Side-chain recognition between a minibinder and a transglutaminase-like protein

The target was a transglutaminase-like domain-containing protein from Neisseriaceae, or possibly one domain of it. Its site was a largely hydrophobic loop, together with flanking strands and neighbouring loops.

Target sequence: MLLLLIGSLLFACAGKTQAEALTICYHYGCSKSASFFPAADTRDEVAALFKQVASAPEERAAISLAVQRLYREAAQHAPIASDKGGNLADGTADGRMDCVDHSQNDTTFLHYLARQGLLQHHRVADTVWRAPWIIDLHYASRIIETADDSNWVVDSWFFDFGHEPVIVPYQLWKKGYHP

Starting design, a helical minibinder of 77 residues: RRRFFLSDEEVTERFRELRAHHPEEYHHLRRLFHQFKNGELSAEEFEEAVLRFFRDHPDLDDEELREAFLHFIRRRQ

Predicted complex (target, then binder):
């Protein structure tokens, strides 16, 4: 009885998802995956990004840095550091990622942030897709600002590994946004 | 025979399937489209390149997809 109470207190203090693995996709179309438990330093650094957040725009900035940091951790468990922005550099790198990989991974990271109680101004929503010229099919993650139900896309596909994702309004993204 | 073009949703699903099963070939078409949008290929050059692509990959040639896609591109000119 007492050990369960101590364990429960420790779990509450350490966050609700300390035992949950994150699974990331790579090698185009989620053809490969790797799972890892975020290290303590990663969890602490990510949580710290949200400590001073007081608005939705500030939370989006914290989300951008958090996704960047979580990718850095993931690269210790999968060869994704070699990923090039977009699919224009179609090498044979084992760690290459297309928009299916990026959208799935960004969604995984966003759900992690939500489960840690870090999102006060947004909720995670289902992924979105666009194809303004029908062949240019593209997927990305989505968050919804809770105050006004505005939709924002979180998209890490455009830049080389290690760069922050873009976070832009859904309507801009849907029309074929490129940074 | 009557010309019936796939809807935008049907074309999108066919390209999704192409990417899932033949990703290198899908990305080849995607690069050709990028060159067209950037002005590196004229509309005529792009259409010829798409026709050549399907001629070079007869196992992937999907007349309904090819015709609907080129029809869409022509309408957007």
């Amino acid at each position: 009885m007492l050990l369960l109470l101590i364990g429960s207190l420790l779990f509450a203090c350490a966050g609700k998802t300390q035992a949950e693995a994150l699974t990331i996709c790579y090698h185009y179309g989620c053809s490969k995956s790797a799972s890892f438990f975020p290290a303590a330093d990663t969890r602490d650094e990510v949580a710290a990004l949200f400590k001073q957040v007081a608005s939705a725009p500030e939370e989006r900035a914290a989300i951008s840095l958090a996704v960047q940091r979580l990718y850095r951790e993931a690269a210790q468990h999968a060869p994704i550091a070699s990923d090039k922005g977009g699919n224009l550099a179609d090498g044979t790198a084992d760690g290459r990622m297309d928009c299916v990989d990026h959208s799935q991974n960004d969604t995984t990271f966003l759900h992690y942030l939500a489960r840690q109680g870090l999102l006060q101004h947004h909720r995670v929503a289902d992924t979105v897709w666009r194809a303004p010229w029908i062949i240019d099919l593209h997927y990305a993650s989505r968050i919804i600002e809770t105050a006004d139900d505005s939709n924002w896309v979180v998209d890490s596909w455009f830049f080389d590994f290690g760069h922050e994702p873009v976070i832009v309004p859904y309507q801009l993204w849907k029309k074929g946004y490129h940074p | 025979r009557r010309r019936f073009f796939l809807s935008d949703e049907e074309v999108t699903e066919r390209f999704r399937e192409l990417r899932a099963h033949h990703p290198e070939e899908y990305h080849h078409l995607r690069r050709l489209f990028h060159q067209f949008k950037n002005g590196e290929l004229s509309a005529e050059e792009f259409e010829e390149a798409v026709l050549r692509f399907f001629r070079d990959h007869p196992d992937l040639d999907d007349e309904e997809l090819r015709e609907a896609f080129l029809h869409f591109i022509r309408r957007r000119q």

Every structure and binding outcome here was computed, and none came from measurement.

In the first round, Phe69Ile greatly impaired predicted binding. Phe69, in the binder's fourth helix, had rested against the target's Ile134 and Ile135, and the variant could not be placed reliably. A shorter, branched side chain probably could not fill the ring's space.

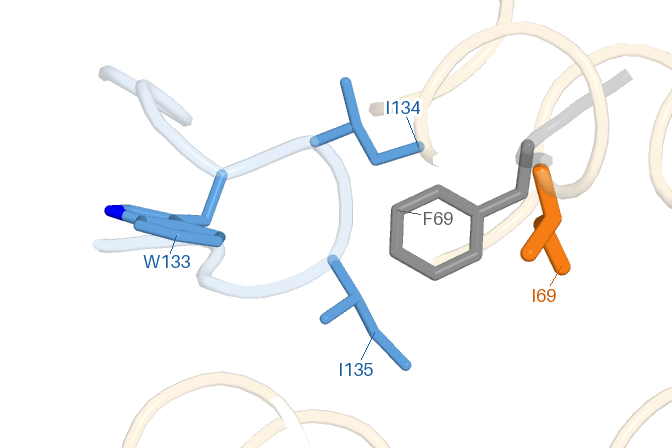
Phe69Ile beside target Trp133, Ile134 and Ile135, with the old side chain gray, the new one orange and the target's residues blue. Each close-up shows one of several predicted models, with close polar atoms joined by dashes; the text goes by what most predictions agree on, which may be fewer bonds.

Carrying Phe15Met+Ile73Val, the binder was expected to attach far less firmly. Phe15 in its first helix had met the same isoleucine pair, while Ile73 in the fourth touched target Trp133. No dependable pose emerged, and either loss of hydrophobic bulk could have been responsible.

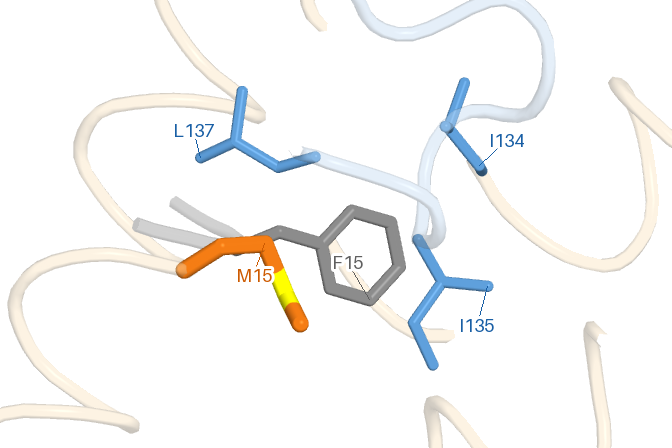
Phe15Met beside target Ile134, Ile135 and Leu137.

With Thr12Ser+Lys37Arg in place, modelled engagement was worse than for the starting design, still the best so far. Binder Thr12 had lain against target Trp129, and Lys37, in the second helix, against target Trp133. Although both changes were conservative, together they left the pose uncertain.

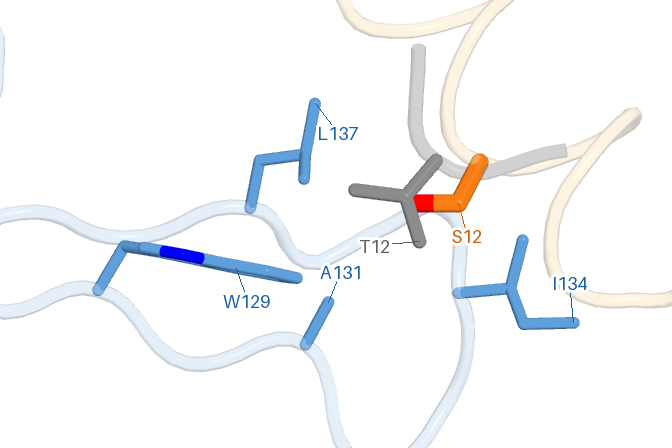
Thr12Ser beside target Trp129, Ala131, Ile134 and Leu137.

Predicted binding was severely impaired by Arg30Pro+Arg76Ala. The binder's Arg30 and Arg76 had formed hydrogen bonds to the target backbone at Leu137 and Pro132, respectively. The variant found no clear placement, perhaps because proline distorted the second helix.

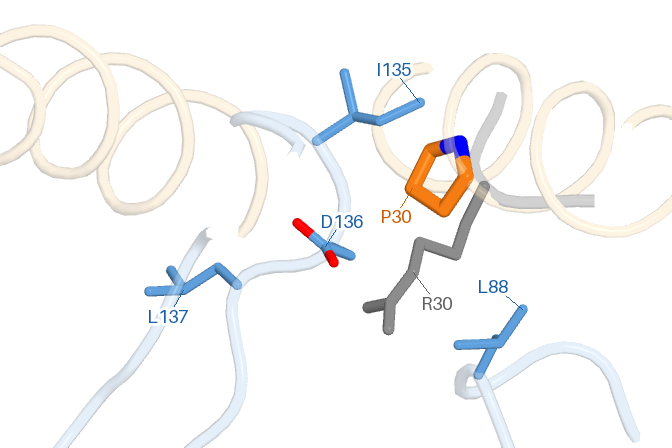
Arg30Pro beside target Leu88, Ile135, Asp136 and Leu137.

The Asp8Gly+Phe72Ser variant was computed to attach less firmly. Binder Asp8 had contacted target Ile134, and Phe72, in the fourth helix, both Trp133 and Ile134. Their small replacements only grazed Ile134, and new contacts from binder Leu29 and Phe36 apparently did not compensate.

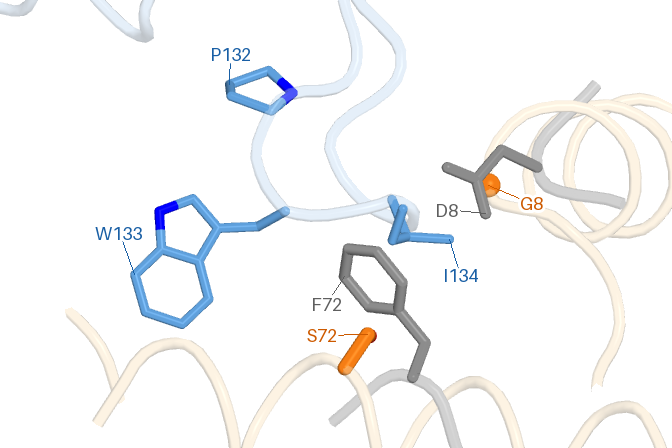
Phe72Ser and Asp8Gly beside target Pro132, Trp133 and Ile134.

With Arg31Asn+Lys37Trp, predicted engagement was much worse. In the second helix, Arg31 had only brushed target Asn87 and Leu88, whereas Lys37 lay along target Trp133. A bulky indole may have crowded that tryptophan, but there was no reliable pose to confirm it.

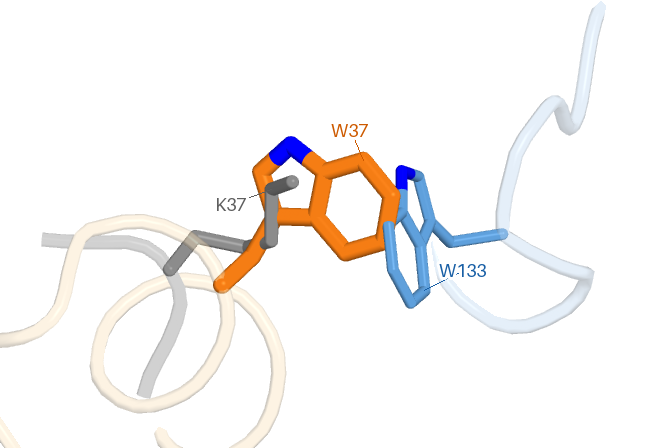
Lys37Trp, laid onto the earlier design's pose, beside target Trp133.

Phe15His+Arg31Lys sharply impaired modelled binding and left the placement unresolved. Since binder Arg31 had been peripheral, the likelier cause was a polar histidine replacing the ring that faced target Ile134 and Ile135, although neither change was tried alone.

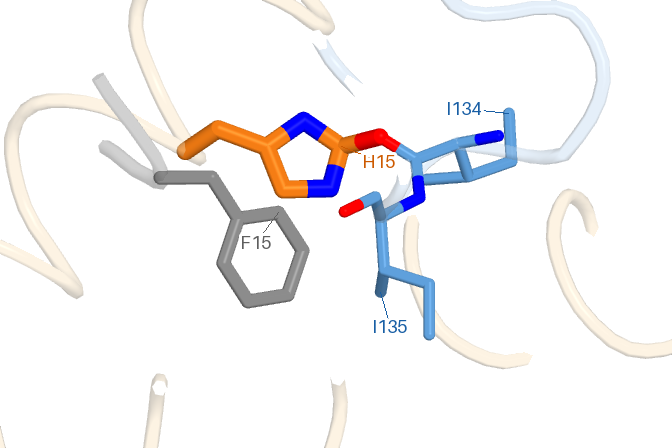
Phe15His beside target Ile134 and Ile135.

Carrying Arg30Asn, the binder was expected to attach about as firmly as the starting design. Arginine had packed against target Asp136 and bonded to the Leu137 backbone, whereas asparagine merely skimmed Ile135 and Asp136. The arginine's contacts thus seemed dispensable, but the change was not kept.

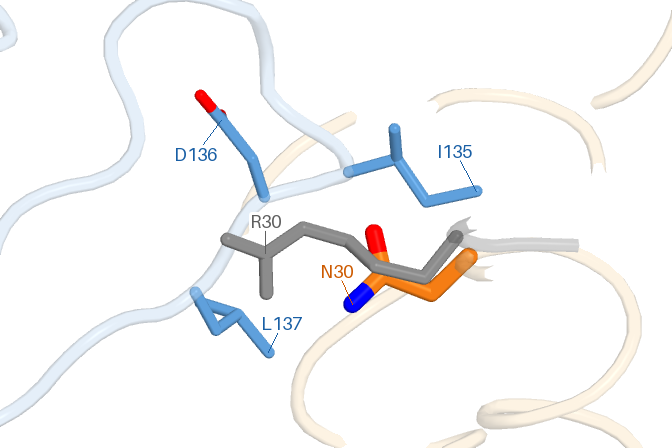
Arg30Asn beside target Ile135, Asp136 and Leu137.

With Glu24Phe+Phe33Leu in the second helix, the target was engaged less well in the prediction. Position 24 traded a salt bridge with target Arg96 for contact with Gly91 and Thr92. Leucine at 33 still reached target Trp133, Ile135 and Asp136, though perhaps less snugly than the ring. Either difference could have mattered.

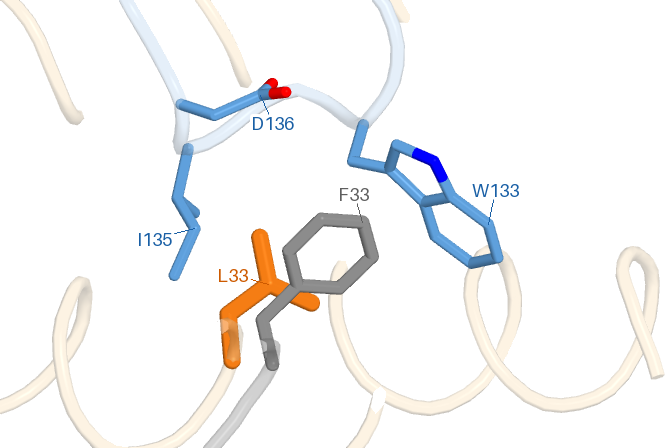
Phe33Leu beside target Trp133, Ile135 and Asp136.

Computed binding of the Phe33Ile+Arg76Trp variant was heavily impaired. Both original residues had touched target Trp133, and no trustworthy pose remained. A branched isoleucine or a large indole may have fitted poorly around that ring.

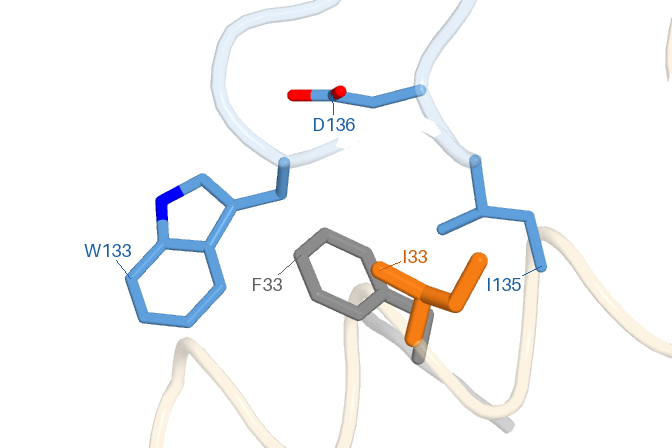
Phe33Ile, laid onto the earlier design's pose, beside target Trp133, Ile135 and Asp136.

The binder carrying Arg30His+Arg76Leu was predicted to hold with roughly equal firmness, and was not retained. Histidine still met target Asp136 and leucine Trp133, but both backbone hydrogen bonds disappeared. Binder Thr12 gained one to target Ile134, while packing thinned elsewhere. This tolerance pointed to proline as the likelier problem in the earlier change of both arginines.

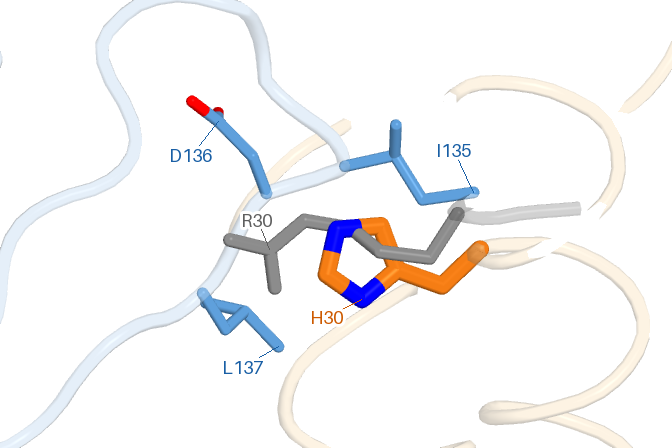
Arg30His beside target Ile135, Asp136 and Leu137.

With Arg76Gln in place, modelled engagement was better, and this became the best design so far. Glutamine, in the binder's terminal loop, stayed against target Trp133 but gave up the bond to Pro132. Binder Thr12 again bonded to the target's Ile134 backbone, this time without the packing losses, which may explain the gain.

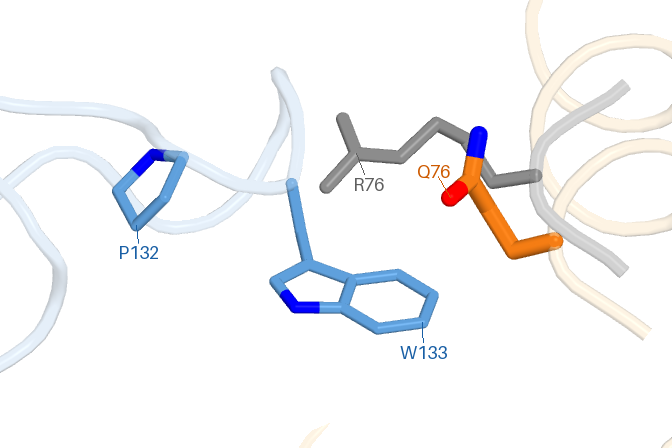
Arg76Gln beside target Pro132 and Trp133.

Added to that design, Tyr26Asp+Phe72Met greatly impaired predicted binding. Tyr26, in the second helix, had bonded to the target backbone at Ile135 and Leu137, and binder Phe72 had covered target Trp133 and Ile134. No settled pose remained. Aspartate was probably too short for those bonds, and methionine lacked a flat face for packing.

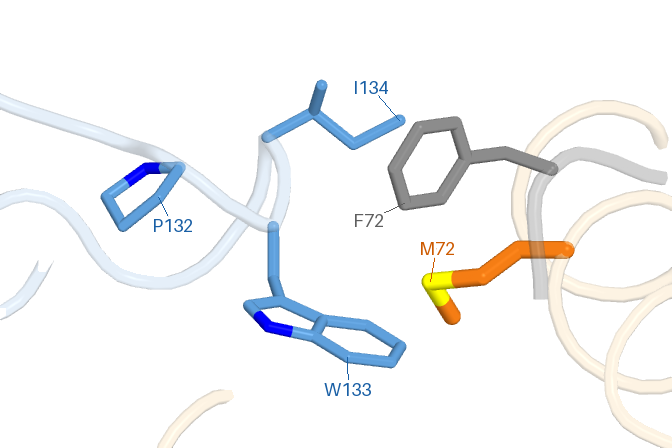
Phe72Met, laid onto the earlier design's pose, beside target Pro132, Trp133 and Ile134.

Carrying Thr12Ser+His27Phe, the binder was expected to attach more firmly than the best design so far, and both changes were kept. Serine preserved the contact with target Trp129 and the bond to Ile134. Position 27 left target Tyr28 and Asp98 for Leu88 and Ala89, nonpolar partners suited to phenylalanine. Binder Glu13 also reached target Trp129, while the binder lost its Glu24 salt bridge and Ile73 contact. The new hydrophobic patch was a plausible, though unisolated, source of the gain.

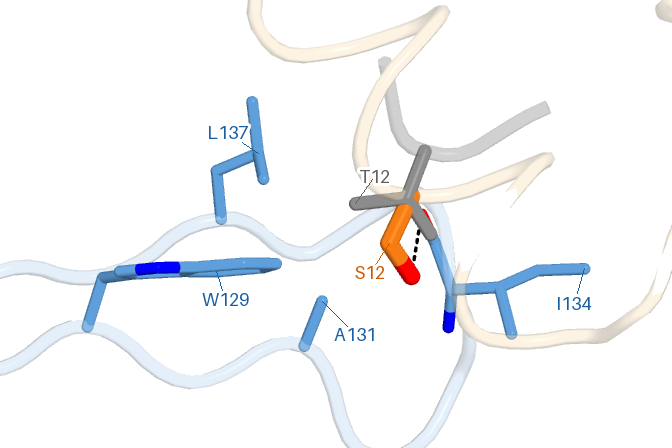
Thr12Ser beside target Trp129, Ala131, Ile134 and Leu137.

With Arg16Phe in the first helix, predicted engagement fell below that of the best design so far. Arginine had stretched across target Trp129 and Leu137, whereas phenylalanine met Tyr139. Binder Arg19 lost its contact with that tyrosine, and binder Glu13 its contact with Trp129, suggesting that the ring unsettled its neighbours.

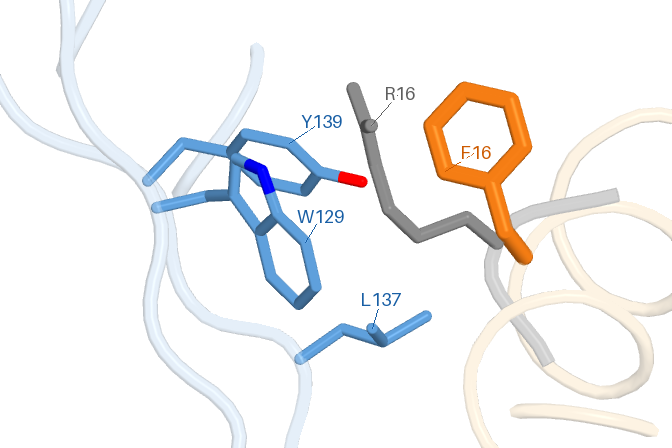
Arg16Phe beside target Trp129, Leu137 and Tyr139.

His28Glu+Phe46Thr improved computed binding, and both changes were kept. Neither position, in the binder's second and third helices respectively, touched the target consistently before or after. Binder Tyr26 and Arg30 gained packing against target Ile135, while binder Gln76 left Trp133. The effect was presumably indirect, and the contacts did not reveal its cause.

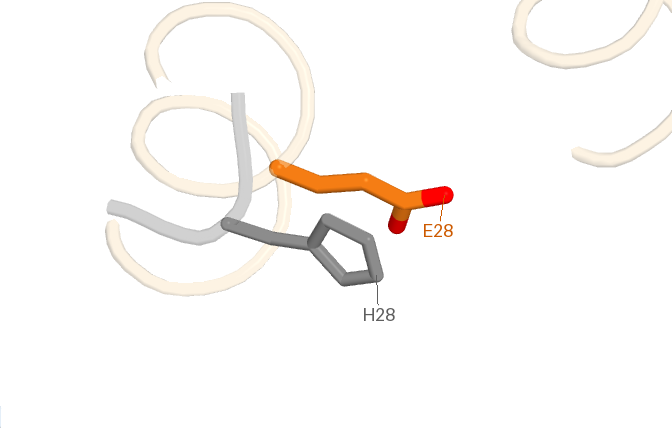
His28Glu, with no target residue close enough to be drawn.

The best design overall carried Thr12Ser+His27Phe+His28Glu+Phe46Thr+Arg76Gln. It was predicted to bind far better than the starting design, with a confidently modelled interface.

Final sequence: RRRFFLSDEEVSERFRELRAHHPEEYFELRRLFHQFKNGELSAEETEEAVLRFFRDHPDLDDEELREAFLHFIRRQQ

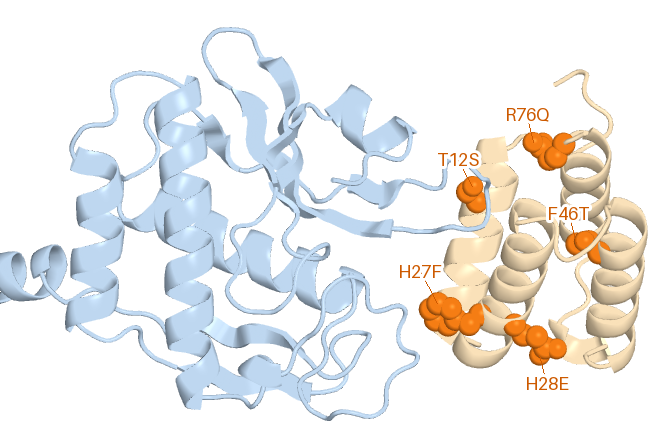
The whole final complex, with the target pale blue, the binder pale orange and the side chains that differ from the start as orange spheres.

The predictions favored an aromatic enclosure for the target's Trp133, Ile134 and Ile135, built from binder Phe15, Phe33, Phe69 and Phe72 and edged by Lys37. Every variant that replaced one of these fared worse, although only Phe69 was changed alone. Around this core, the preferred binder offered hydroxyls at 12 and 26 to the target backbone, phenylalanine at 27 to target Leu88 and Ala89, and a long arginine at 16 to target Trp129 and Leu137. Binder Arg19, never varied, formed a salt bridge with target Asp98.

Binder position 30 accepted several polar side chains, and glutamine was favored over arginine at 76. The predictions argued against smaller, branched or polar substitutes for the core rings and against phenylalanine at 16. On the weaker evidence of paired changes, they also discouraged aspartate at 26, proline at 30 and side chains larger than lysine at 37.